# Nanobody substitutions against a D-inositol 3-phosphate glycosyltransferase

Target, D-inositol 3-phosphate glycosyltransferase from Agromyces: MSVRAIQDRETWKGRLSEQEEDVLAELPSAFILGASRFVRYKKLEEAIRVGEAARMPVVIAGAGPDGQYLRQAAASGSVKVRFIDAPSDAMLYALYEHADVFVFAAVEDFGIMPVEAMAAGTPVIVNSIGGAREPVERIGGGAVLRGSTDNDIRRALKEALSADRDSMRVGAQAFDAEEFDSSILRWKEESIA

Starting nanobody, numbered sequentially along the chain: DVQLVESGGGSVQAGGSLRLSCAASGRLSLNSRMAWFRQAPGKEREFVVAIRMILEKTSYADSVKGRFTISVDNAKDTVYLQMNSLKPEDTAVYYCAAKEYSPRTKEPYEYWGLGTQVTVSS

Every structure and effect here is a computed prediction, and none has been tested experimentally.

## L30I + I54A

Checked computationally, L30I + I54A looked like a major downgrade from the reference, the best design so far. In CDR1, L30 had made a backbone hydrogen bond with target A54 and rested against target A54, R55 and R154. In CDR2, I54 had leaned on target L157 and K158. The variant could not be placed reliably. Alanine may have been too short to cover that helix, although the branching at position 30 changed too.

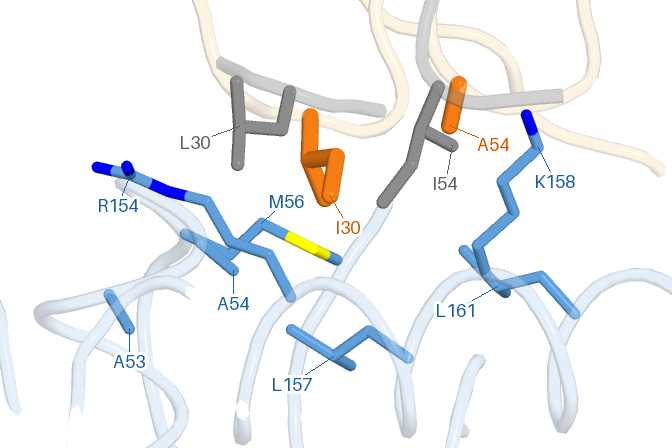
L30I + I54A near target A54, R154, L157 and K158, with old side chains gray, new ones orange and target residues blue. The close-ups each come from a single predicted structure, whose polar contacts are dashed; the description keeps to bonds found in a majority of the models.

## S29T + Y101I

Taken as a pair, S29T + Y101I appeared to disfavor binding in the model. The binder's S29 had only grazed target A54, R55 and M56, while Y101 in CDR3 had brushed target A30 and D100. Such light contacts did not explain why the pose became uncertain.

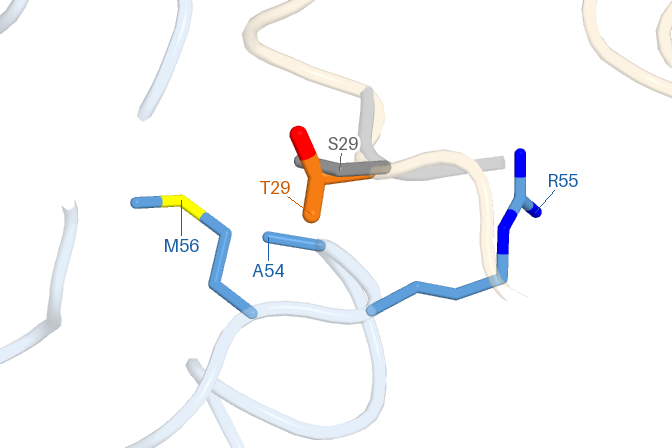
S29T beside target A54, R55 and M56.

## L28Q + N31R

Computed for L28Q + N31R: much weaker binding, with no dependable pose. In CDR1, L28 had hydrogen-bonded to target R55 through its backbone, and N31 had nestled against target M56. Glutamine could in principle keep that bond, so perhaps the loop changed shape or the long arginine did not fit.

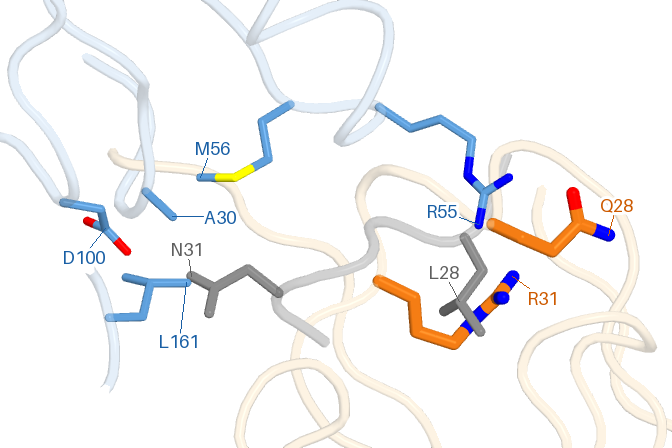
L28Q + N31R laid onto the earlier pose, near target R55, M56 and D100.

## L28E + L55E

Here's what L28E + L55E did to predicted affinity: it lowered it sharply. L28 had supplied the backbone bond to target R55, and the binder's L55 in CDR2 had covered target K158, L161 and S162. No convincing complex emerged. Despite the positive charges nearby, glutamate was probably a poor replacement for leucine's nonpolar surface at one or both positions.

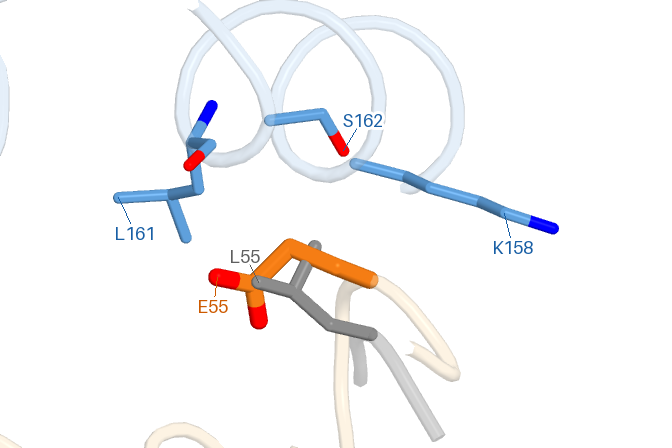
L55E beside target K158, L161 and S162.

## L28Y + S29F

For modelled binding, L28Y + S29F was very harmful. Two aromatic rings entered the stretch of CDR1 that had run along target A54, R55 and M56, and the binder no longer had a well-defined placement. Their bulk may have disturbed the close approach that backbone hydrogen bonds require.

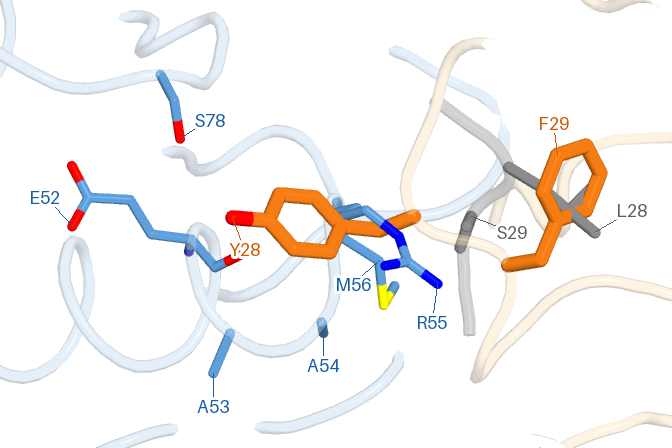
L28Y + S29F laid onto the earlier pose, near target A54, R55 and M56.

## L55I + P103R

The predicted affinity with L55I + P103R far exceeded that of the reference. In CDR3, P103 had hardly reached target R165. Arginine lay against that residue despite their like charges, and hydrogen-bonded to the backbone of target E97 and A99. Meanwhile, the binder's I55 kept target K158 and L161 but let go of S162. The new bonds offered the likelier explanation, since arginine has the reach and the donors to engage backbone carbonyls. This variant became the reference.

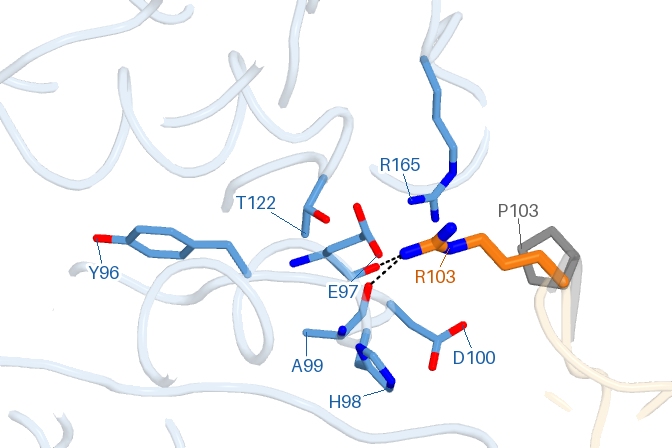
P103R among target E97, A99 and R165.

## L30F + R104Q

Checked in silico, L30F + R104Q looked like a downgrade. The binder's F30 kept all of leucine's partners, so the ring found nothing new. In CDR3, R104 had rested on target H98, whereas the shorter glutamine only skimmed target E97. That lost packing may have been the cost.

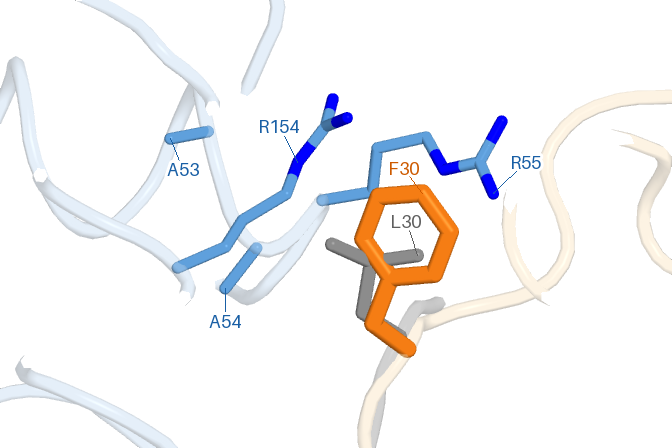
L30F beside target A54, R55 and R154.

## L30V + I55L

Taken together, L30V + I55L appeared to favor binding in the model. The binder's V30 kept the backbone bond to target A54 and the packing with A54 and R154, giving up R55. Restoring leucine at binder position 55 recovered target S162. Either a more compact residue in CDR1 or fuller coverage of the helix could have helped. Both substitutions were carried forward.

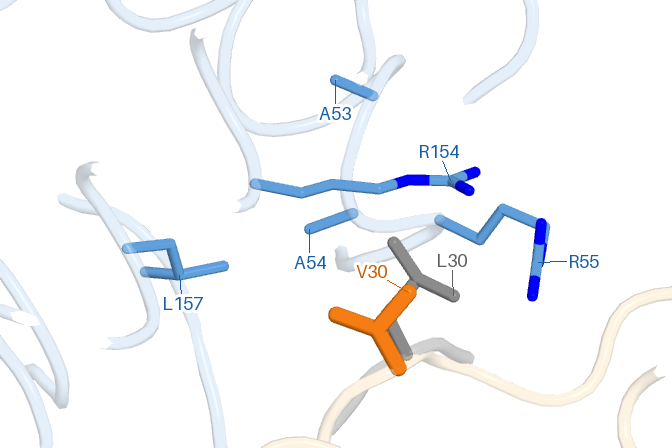
L30V beside target A54, R55 and R154.

## S29V + R103E

Computed for S29V + R103E: far weaker binding, and no trustworthy pose. Glutamate might seem a natural partner for target R165, but it cannot donate the side-chain hydrogen bonds that R103 had made to the backbone of target E97 and A99. That loss plausibly mattered, though valine also replaced the binder's lightly contacting S29.

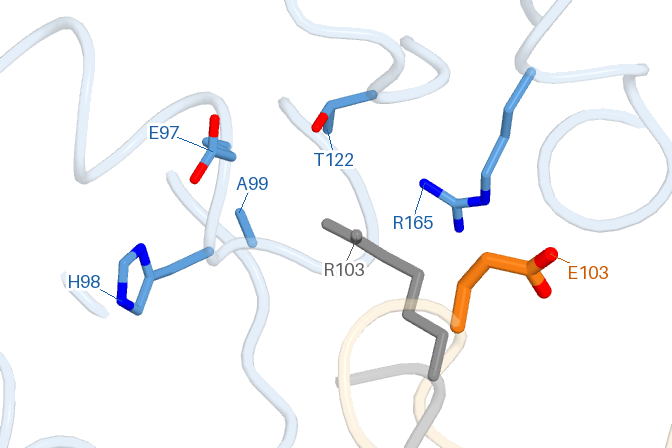
R103E near target E97, A99 and R165.

## T105V + E110K

Here's what T105V + E110K did to predicted affinity: it raised it. In CDR3, T105 had just brushed the target's S29, and valine, with a methyl replacing the hydroxyl, settled against it. Binder position 110 had no lasting target contact with either charge, and L55 slipped away from target S162. The added packing may have helped, but an indirect effect of the charge reversal remained possible. This became the reference.

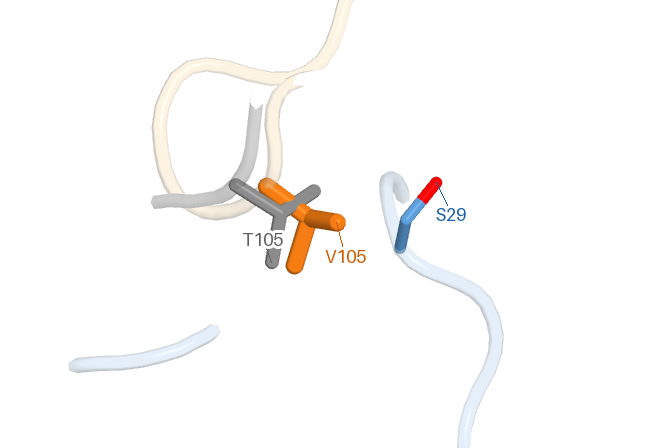
T105V beside target S29.

## S29P + I54L

For modelled binding, S29P + I54L was essentially inconsequential. Proline grazed the same target residues as the binder's serine had. The binder's L54 kept target L157 and K158 but lost L161, which isoleucine had reached in the reference, and N31 lost target M56. These losses were apparently tolerable or offset, and the reference stayed.

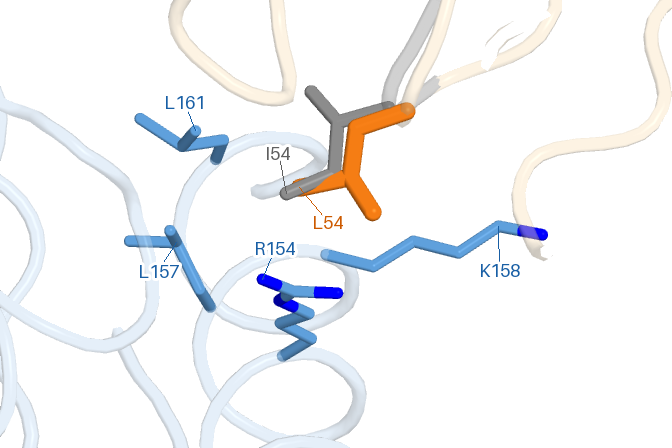
I54L beside target L157, K158 and L161.

## V30I + L55K

The predicted affinity with V30I + L55K trailed the reference by a wide margin. The binder's I30 preserved valine's contacts, but K55 held only target L161 and lost K158. Repulsion between the two lysines was a plausible cause. However, both variants carrying I30 had fared badly, so it could not be cleared.

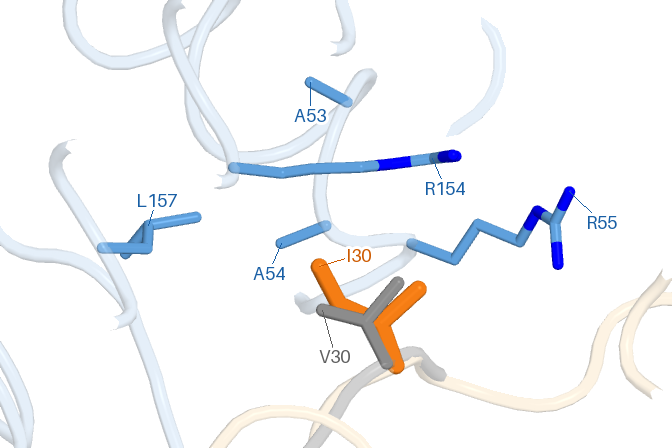
V30I beside target A54 and R154.

## R27Y + S29G

Checked computationally, R27Y + S29G looked like a step down. In CDR1, R27 had lain against target S78 and hydrogen-bonded to its backbone. Tyrosine kept that bond, added another to S78 and leaned on target R55. Yet the binder's G29 and N31 both lost target M56, and I54 lost target L161. Glycine may have loosened the loop, outweighing the new contacts.

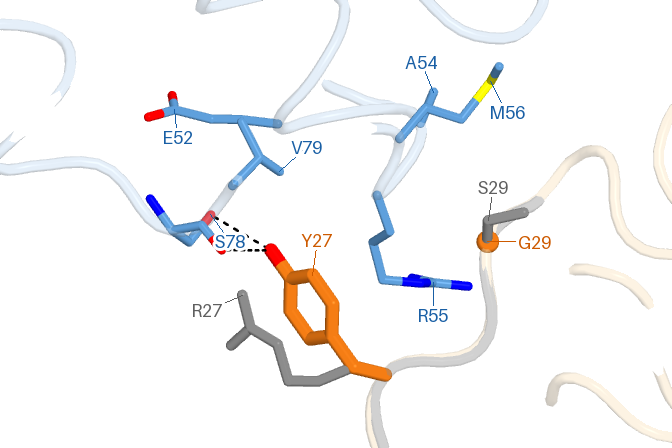
R27Y + S29G near target R55, M56 and S78.

## I54T + R104E

Taken as a pair, I54T + R104E appeared to strongly disfavor binding, leaving the modelled pose unresolved. The binder's I54 had covered target L157, K158 and L161, and R104 had rested on target H98. Threonine offered less nonpolar surface, while glutamate brought a negative charge toward target E97 and D100. Either could have been responsible.

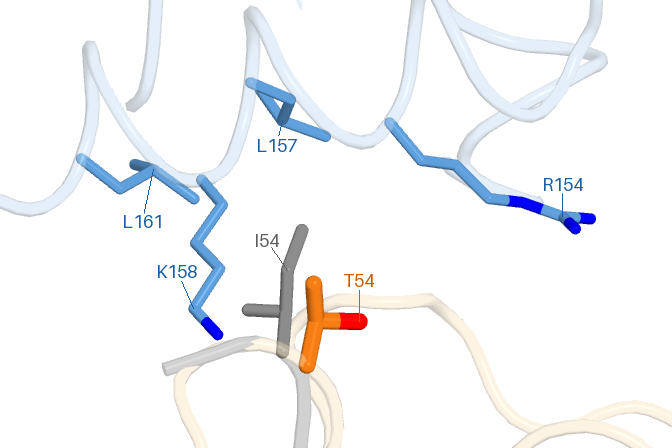
I54T beside target L157, K158 and L161.

## S102L + R103Y

Computed for S102L + R103Y: much weaker binding. In CDR3, leucine contacted target S29 and A30 but lost serine's hydrogen bond to the target S29 backbone. Tyrosine stayed against target R165 and bonded to R169, but gave up the bonds to E97 and A99. Elsewhere, N31 traded target M56 for L161, V30 lost target R154, and I54 lost target L161. Removing the backbone anchors may have shifted the whole binder.

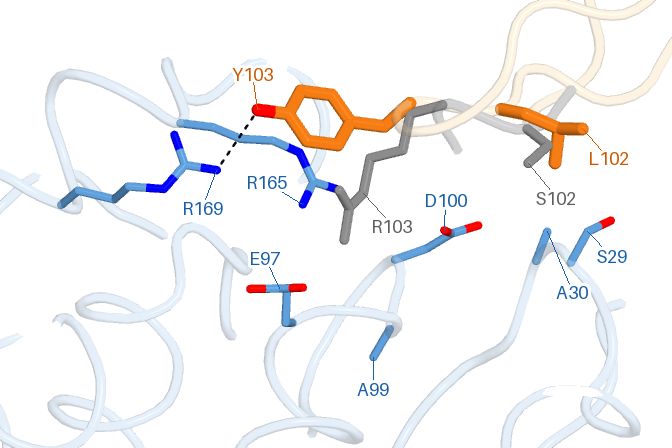
S102L + R103Y near target S29, E97, A99, R165 and R169.

## The final design and what the target favors

The best design was the variant that added T105V + E110K: DVQLVESGGGSVQAGGSLRLSCAASGRLSVNSRMAWFRQAPGKEREFVVAIRMILEKTSYADSVKGRFTISVDNAKDTVYLQMNSLKPEDTAVYYCAAKEYSRRVKEPYKYWGLGTQVTVSS

It differed from the start by L30V + P103R + T105V + E110K, and it had a confidently modelled interface and far better predicted binding.

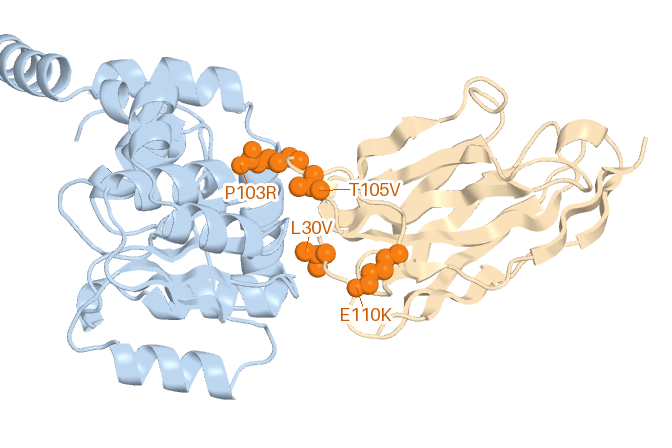
The final complex, with the target pale blue, the binder pale orange and side chains that differ from the start as orange spheres.

Because substitutions came in pairs, the preferences at individual positions remain inferences. In CDR3, the predictions favored arginine at 103 and serine at 102, both bonding to target backbone, with R104 against target H98 and V105 against target S29. In CDR2, they favored isoleucine or leucine at 54 and 55, covering the target helix at L157, K158 and L161, with the binder's E56 forming a salt bridge to K158.

In CDR1, they favored backbone bonds from L28 and a compact V30 to target R55 and A54, flanked by R27 on target S78 and N31 on target M56. Serine or proline was tolerated at binder position 29, and framework D77 paired with target R55.

The predictions argued against small or polar residues at binder position 54, charges at 55, aromatic bulk at 28 to 30, and replacing either arginine at 103 or 104.